# Minibinder interface with dihydroneopterin triphosphate diphosphatase

Target, dihydroneopterin triphosphate diphosphatase from Pseudomonadota: MLKRPVSVLVVIITETGDAAIMQRADDDQFWQSVTGSVESGEDIESAAIRELAEETGLTPKMGRWINMNHSVCYTIRPQWRHRYPSGVVTNTEHWFALVLPKTVPLKLAPLEHLDYRWLTASQAQSQCSSASNAKAIQRLLDSM

Starting minibinder, 66 residues: QSFSDLSEGERILMRKMLTLRLRRFLRSPSEEALEEFEEFLRILMEKFDATEEDVREVIREFFRSQ

Predicted complex (target, then binder):
């Protein structure tokens, strides 16, 4: 099934300034926040909540759920374009956050992530592998 | 579906994921880690429609390459 060119990013942070990043199961050098594509017929916020639960076992009511009301657009790499409908060259990523009172254990999806870390938000920002991920963390910190 | 029926891309992905998870297990073996590895294998086999023999062959290749 072809992907929609719409995705979500969910930054997970604590009131004490720790953020979670996870190691991809298919690339052990790549660390990230929760991310995934919006499915056909699914609204964007519902996708963010679904991905959060699938990848970490967390739910919005465990903390303060934030729609950051922000998105970024980037060019889909040529090697991945076959996953999208003909003529689609960009993806739009919508940003969300969950702010928890304190760190908690994550229940990782085994085929998505190998491991996770709780780090200071600054360390998480510097160690996540995507520029948009780092910018999302910074934007959230600026608003707190 | 047997391992030979997977696309080349799917075979490469499955091997990489299994290899990375196997290395993690071998680095810190425990009863809990083994249970996690076995659960990973069940989910992997379902995702790729792979057999136990498909998985064993990847594991054999991993140890042959050490």
């Amino acid at each position: 099934m072809l992907k929609r060119p719409v995705s979500v990013l969910v930054v997970i942070i604590t009131e004490t300034g720790d953020a979670a990043i996870m190691q991809r199961a298919d690339d052990d050098q790549f660390w990230q926040s929760v991310t995934g594509s919006v499915e056909s017929g699914e609204d964007i916020e519902s996708a963010a909540i679904r991905e959060l639960a699938e990848e970490t076992g967390l739910t919005p009511k465990m903390g303060r759920w934030i729609n950051m009301n922000h998105s970024v657009c980037y060019t889909i790499r040529p090697q991945w374009r076959h996953r999208y409908p003909s003529g689609v060259v960009t993806n739009t990523e919508h940003w969300f956050a969950l702010v928890l009172p304190k760190t908690v254990p994550l229940k990782l999806a085994p085929l998505e992530h190998l491991d996770y870390r709780w780090l200071t938000a600054s360390q998480a920002q510097s160690q996540c592998s995507s520029a948009s991920n780092a910018k999302a963390i910074q934007r959230l910190l600026d608003s707190m | 579906q047997s391992f030979s029926d997977l696309s080349e891309g799917e075979r490469i992905l499955m091997r990489k994921m299994l290899t990375l998870r196997l290395r993690r297990f071998l680095r810190s073996p425990s009863e809990e880690a083994l249970e996690e590895f076995e659960e990973f294998l069940r989910i992997l086999m379902e995702k790729f429609d792979a057999t136990e023999e498909d998985v064993r062959e990847v594991i054999r290749e991993f140890f042959r390459s050490q």

The site comprised two stretches of the target. One held Q23, A25 and the acidic loop residues D26, D27 and D28. The other ran from loop residues K107, P110, L111 and H113 into a strand at L114 and D115. In the starting binder, K16, M17, L20, R21 and R24 of helix 1 spanned both stretches, while F40, I43, L44 and K47 of helix 2 gathered around target L111.

All structures and outcomes here came from a structure prediction model, so real binding may differ. Each variant was made from the best design so far, called the reference, and compared with it. Swaps always refer to binder residues.

## The acidic loop and target L111

L20F, in helix 1, was predicted to weaken binding. The leucine had rested against target D26 and D28, and with phenylalanine the binder could not be placed reliably. A rigid ring may have been too bulky beside this loop.

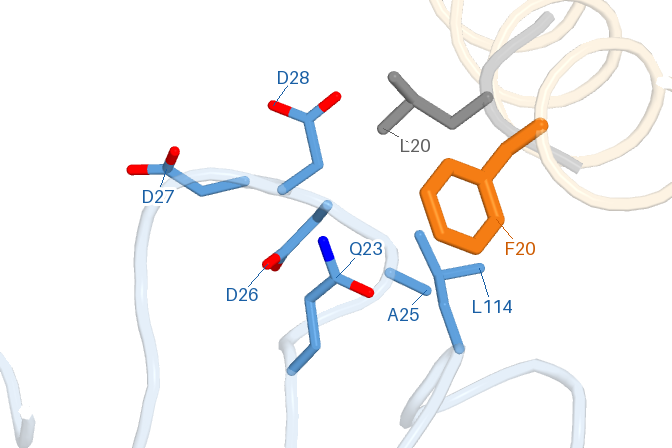
L20F beside target Q23, A25, D26, D27, D28 and L114, with the old side chain in gray, the new one in orange and target residues in blue. Here and below, any dashes link polar atoms that lie close in one sampled model; the description keeps to bonds found in a majority of the models.

L13M/M17A/R24K/K47N scored below the reference. L13 had only grazed target D26, but M17 had lain against A25, D26 and L111, R24 had hydrogen-bonded to the L114 backbone, and K47 had leaned on L111. No dependable complex emerged. Trimming M17 plausibly left a gap, though no single swap could be blamed.

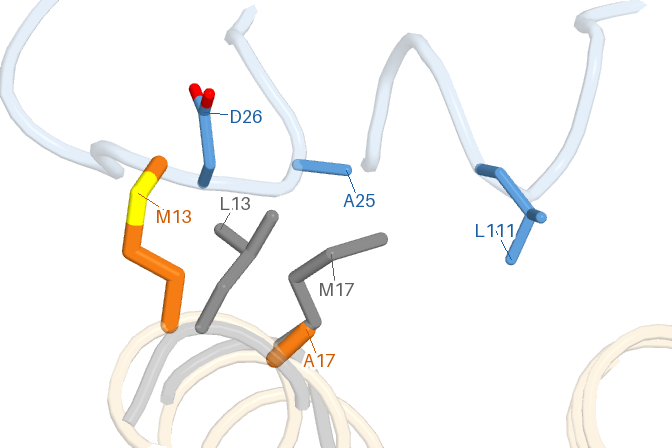
M17A and L13M laid onto the reference pose, near target A25, D26 and L111.

L44V, in helix 2, made a poorer predicted binder. Leucine had contacted target L111, whereas the valine variant had no well-defined binding mode. The shorter side chain may have fallen short of L111, and valine also favors helices less than leucine does.

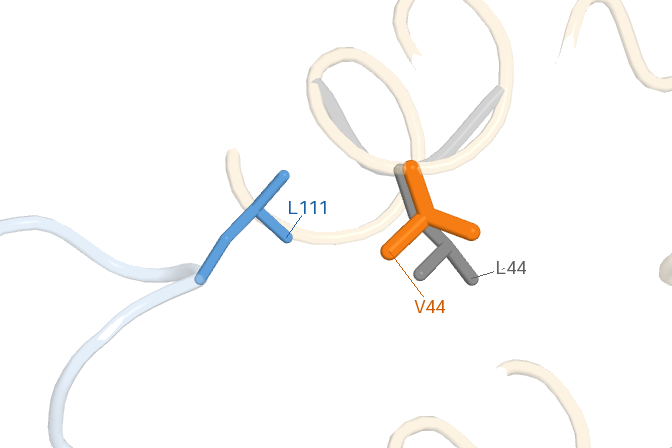
L44V laid onto the reference pose, beside target L111.

With M17Y, predicted affinity was lower. This helix 1 methionine had bridged target A25 and D26 on one side and L111 on the other, and tyrosine left the binder's position uncertain. A slim, flexible chain probably fitted between the loops more easily than a ring with a polar tip.

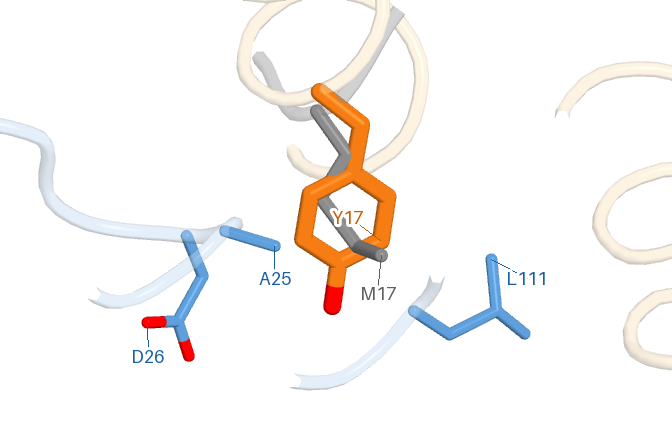
M17Y laid onto the reference pose, among target A25, D26 and L111.

## The binder's N-terminal loop

L6A was predicted to bind better and became the reference. Neither leucine nor alanine at this loop position touched the target consistently, so direct contacts did not explain the gain.

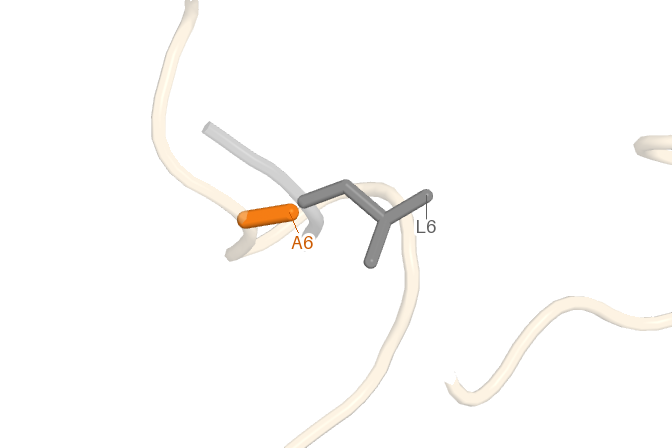
L6A, with no target residue near enough to be drawn.

## The target segment from P110 to D115

F40L scored far below the reference. The helix 2 phenylalanine had covered target P110 and L111, and the leucine variant could not be positioned with confidence. Aromatic rings often stack well on proline, which suggested that leucine lacked the broad, flat face suited to this patch.

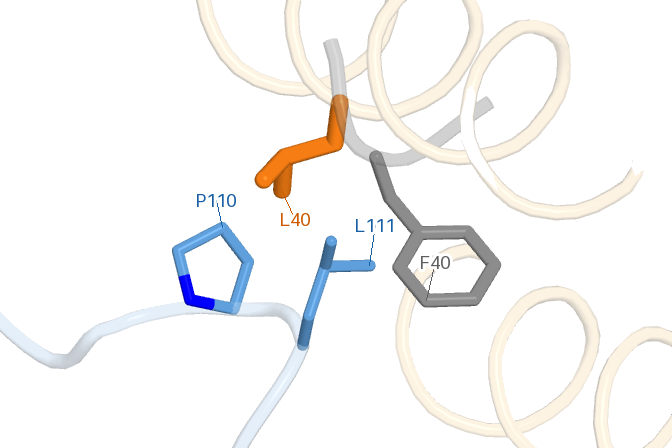
F40L next to target P110 and L111.

R24N, in helix 1, was predicted to bind worse. Arginine had lain along target L114 and D115, with a hydrogen bond to the L114 backbone and a salt bridge to D115. The variant's placement was unreliable. Asparagine can also donate hydrogen bonds, but may have been too short to reach these partners.

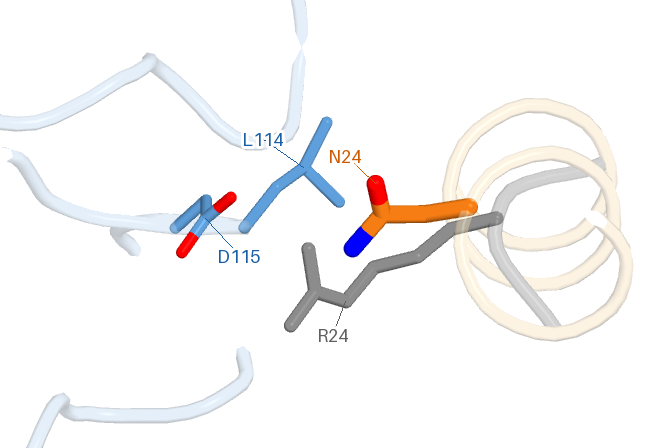
R24N next to target L114 and D115.

I43E, in helix 2, was predicted to weaken binding greatly. Isoleucine had sat against target P110 and L111, and glutamate gave no clear bound arrangement. The likely cost was burying a charge against nonpolar side chains that could not compensate for it.

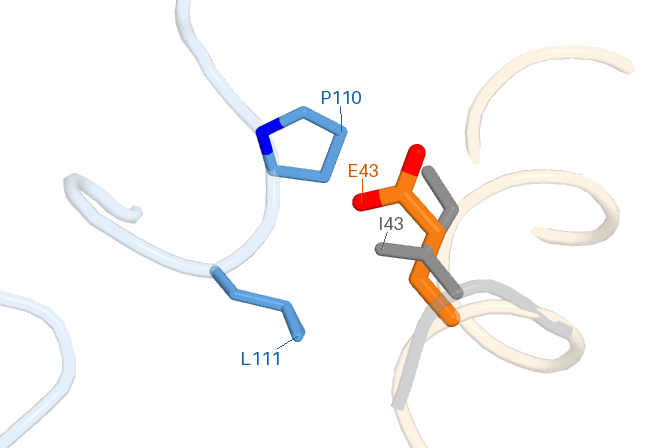
I43E facing target P110 and L111.

I43Y made a much poorer predicted binder. Isoleucine's contacts with target P110 and L111 again gave way to an uncertain complex. Tyrosine is uncharged, so its bulk or its hydroxyl was the more plausible problem.

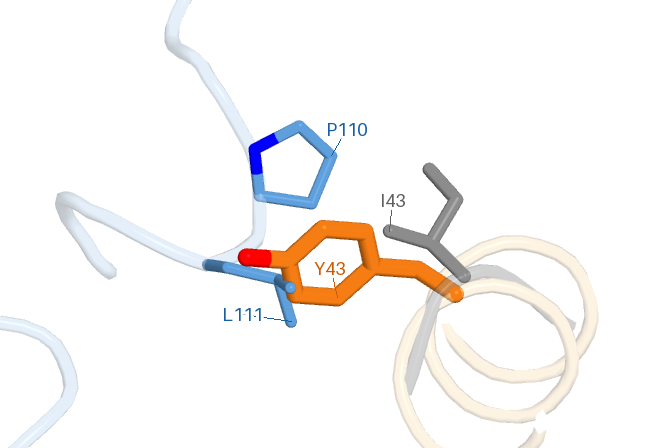
I43Y laid onto the reference pose, by target P110 and L111.

I43L scored above the reference and was carried forward with L6A. Leucine touched the same target residues as isoleucine, P110 and L111. Since the two are equal in size and both nonpolar, the gain may have come from leucine's different branching or its stronger preference for helices.

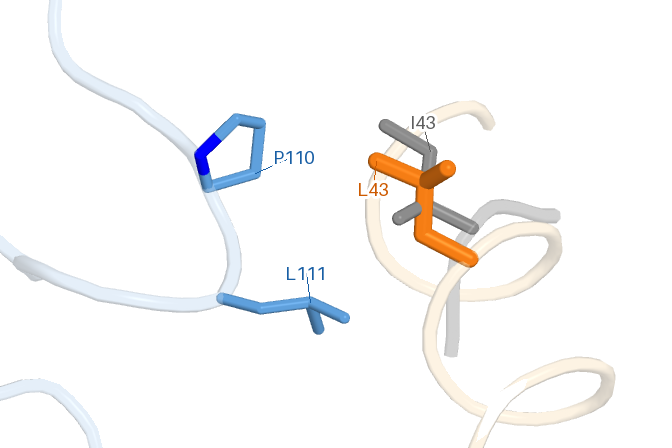
I43L against target P110 and L111.

With K47R, in helix 2, predicted affinity was much lower. Lysine had rested on target L111, presumably through its hydrocarbon stem, and the arginine variant had no trustworthy placement. The charge was unchanged, so arginine's broader head may have fitted badly among the neighbors it had in this reference.

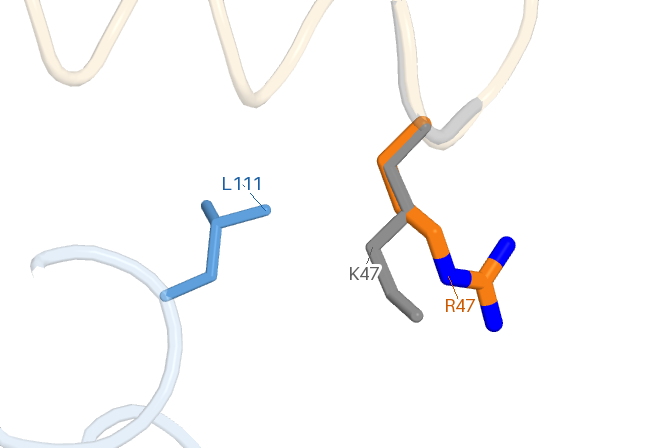
K47R laid onto the reference pose, near target L111.

## Both helices across the site

K16Y/L20F/R24E/F40L was predicted to bind far worse. K16 had hydrogen-bonded to the backbone of target D26, L20 had contacted D26 through D28 and L114, R24 had paired with D115, and F40 had covered P110 and L111. The new contacts could not be read reliably. L20F and F40L had each scored lower alone, and glutamate might repel target D115, but their shares were not separable.

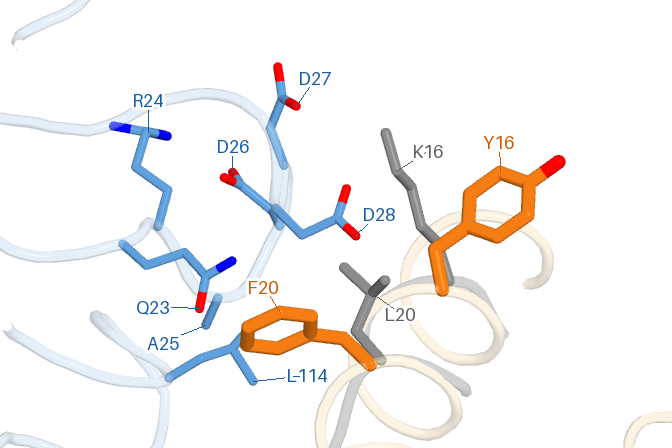
L20F and K16Y laid onto the reference pose, with the target's Q23 through D28 and L114.

L44F was predicted to strengthen binding and joined L6A/I43L in the reference. Leucine had been in firm contact with target L111, yet phenylalanine only brushed it, and binder K16 lost its hydrogen bond to the target D26 backbone. The contacts therefore did not account for the gain. Together with L44V, the result suggested a preference for a large nonpolar side chain at this helix 2 position.

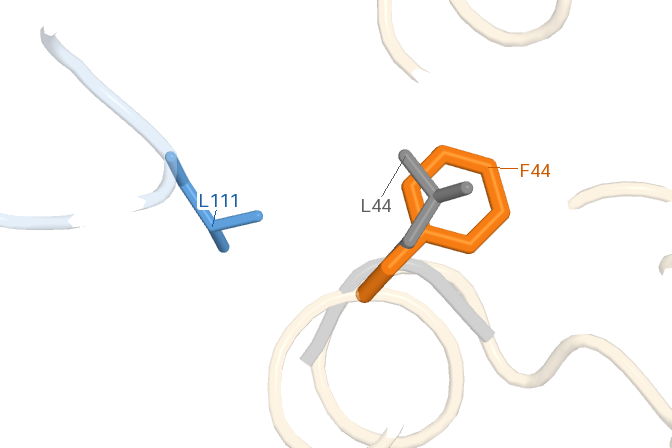
L44F beside target L111.

K16R, in helix 1, left predicted affinity about the same, and lysine was kept. Lysine had been only skimming target D26 and D27, while arginine settled against D26 and hydrogen-bonded to its backbone. Binder L13 also gained a contact with target W80, but binder R24 stopped packing against D115. These changes may have offset one another.

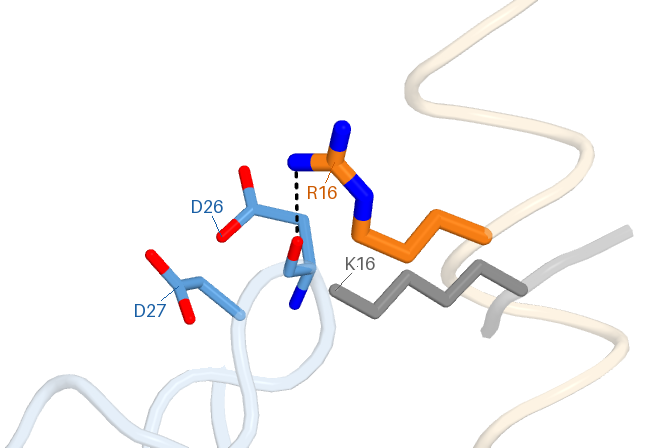
K16R near target D26 and D27.

K47R, now tried alongside F44, scored below the reference. Arginine lay on target L111 as lysine had, but binder R24 lost its packing against target D115. The cost may thus have come from a small shift felt elsewhere in the interface.

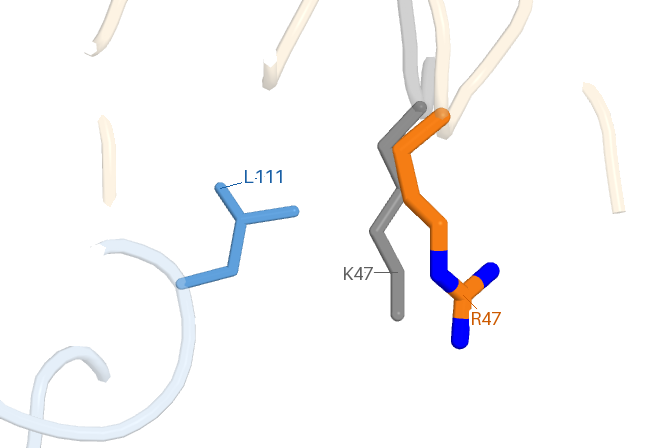
K47R beside target L111.

K16N/R21I/R24Y/F40W made a far poorer predicted binder, with no dependable bound position. K16 had been only lightly engaged, but R21 had hydrogen-bonded to the backbone of target P110 and H113, R24 had held L114 and D115, and F40 had covered P110 and L111. An isoleucine side chain cannot make R21's hydrogen bonds, which was one possible cause among several.

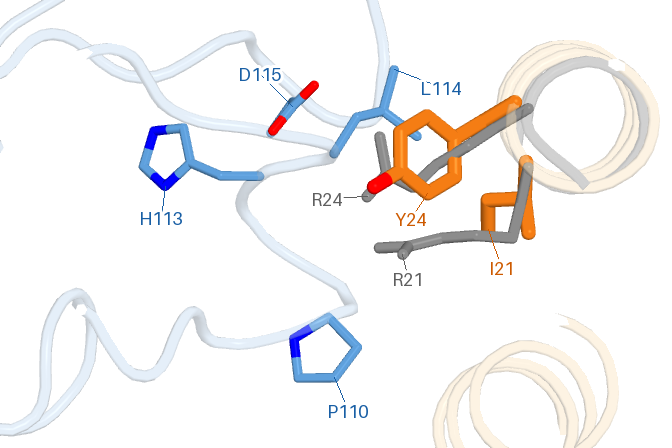
R24Y and R21I laid onto the reference pose, near target P110, H113, L114 and D115.

## Around target D26 and D115

K16F was predicted to weaken binding sharply. Phenylalanine pressed against target D26, which lysine had only skimmed, but binder L20 lost its packing against D26 and binder R24 its packing against D115. Given that arginine had been tolerated, the acidic loop appeared to prefer a flexible, positive side chain to a nonpolar ring.

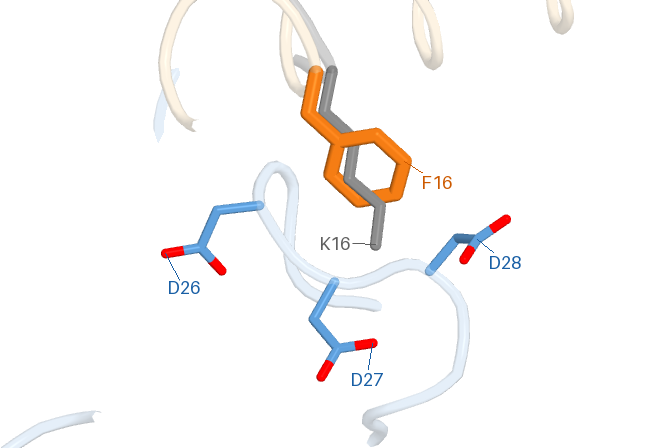
K16F by target D26, D27 and D28.

With R24I, predicted affinity was far lower, and the binder's position became uncertain. Isoleucine could replace neither arginine's hydrogen bond to the target L114 backbone nor its salt bridge with D115. Read with R24N, this suggested that position 24 needed both hydrogen-bonding groups and enough reach.

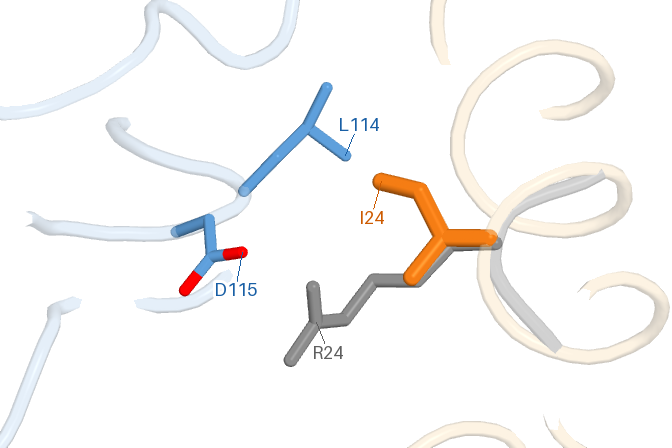
R24I laid onto the reference pose, by target L114 and D115.

I12Q/M14F/R24H/K47R was a better predicted binder and became the reference. H24 kept the hydrogen bond to the target L114 backbone and the packing against L114 and D115, with a hydrogen bond to D115 replacing the salt bridge. R47 rested on target L111 as lysine had. Elsewhere, binder K16 regained its hydrogen bond to the D26 backbone, and binder F44 closed onto L111. Helix 1 positions 12 and 14 had no consistent target contact before or after. No swap could be credited individually, and K47R, which had scored lower both times alone, may simply have been tolerated in this company.

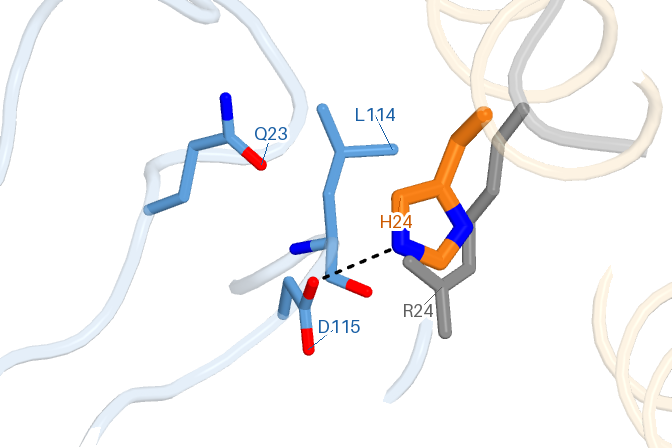
R24H with target Q23, L114 and D115.

## The whole interface

The best design carried L6A/I12Q/M14F/R24H/I43L/L44F/K47R. It was predicted to bind far better than the starting design, and its interface was modelled with confidence.

Final sequence: QSFSDASEGERQLFRKMLTLRLRHFLRSPSEEALEEFEEFLRLFMERFDATEEDVREVIREFFRSQ

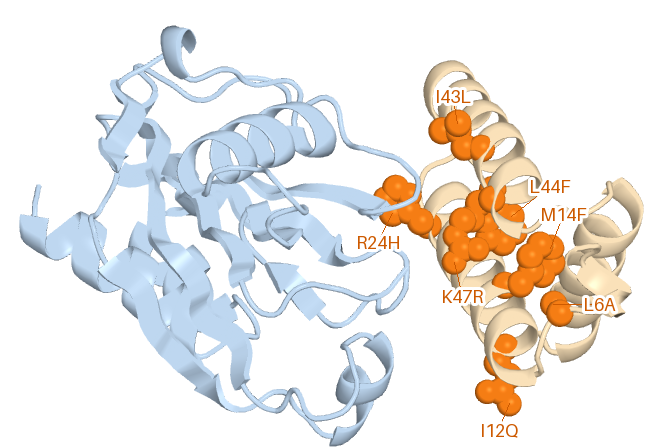
The final complex, with the target in pale blue, the binder in pale orange and side chains that differ from the start as orange spheres.

Over target P110 and L111, the predictions favored a closely fitted nonpolar face on helix 2: phenylalanine at 40, leucine at 43 and a large side chain such as phenylalanine at 44. Binder E39 also touched P110 in the final complex. Smaller residues at 40 or 44 were disfavored, as were glutamate and tyrosine at 43. At 47, lysine was the safer partner for L111, since arginine was retained only in combination.

Along the target's acidic loop, the predictions favored lysine or arginine at binder position 16, flexible methionine at 17 and leucine at 20. An aromatic swap at each of these positions lowered predicted affinity.

Toward the target's strand, the favored designs offered hydrogen bonds. They retained binder R21 against the P110 and H113 backbone, although it was never varied alone. At binder position 24 they had arginine or histidine, reaching both the L114 backbone and D115, and the predictions argued against a short amide or a purely nonpolar side chain there.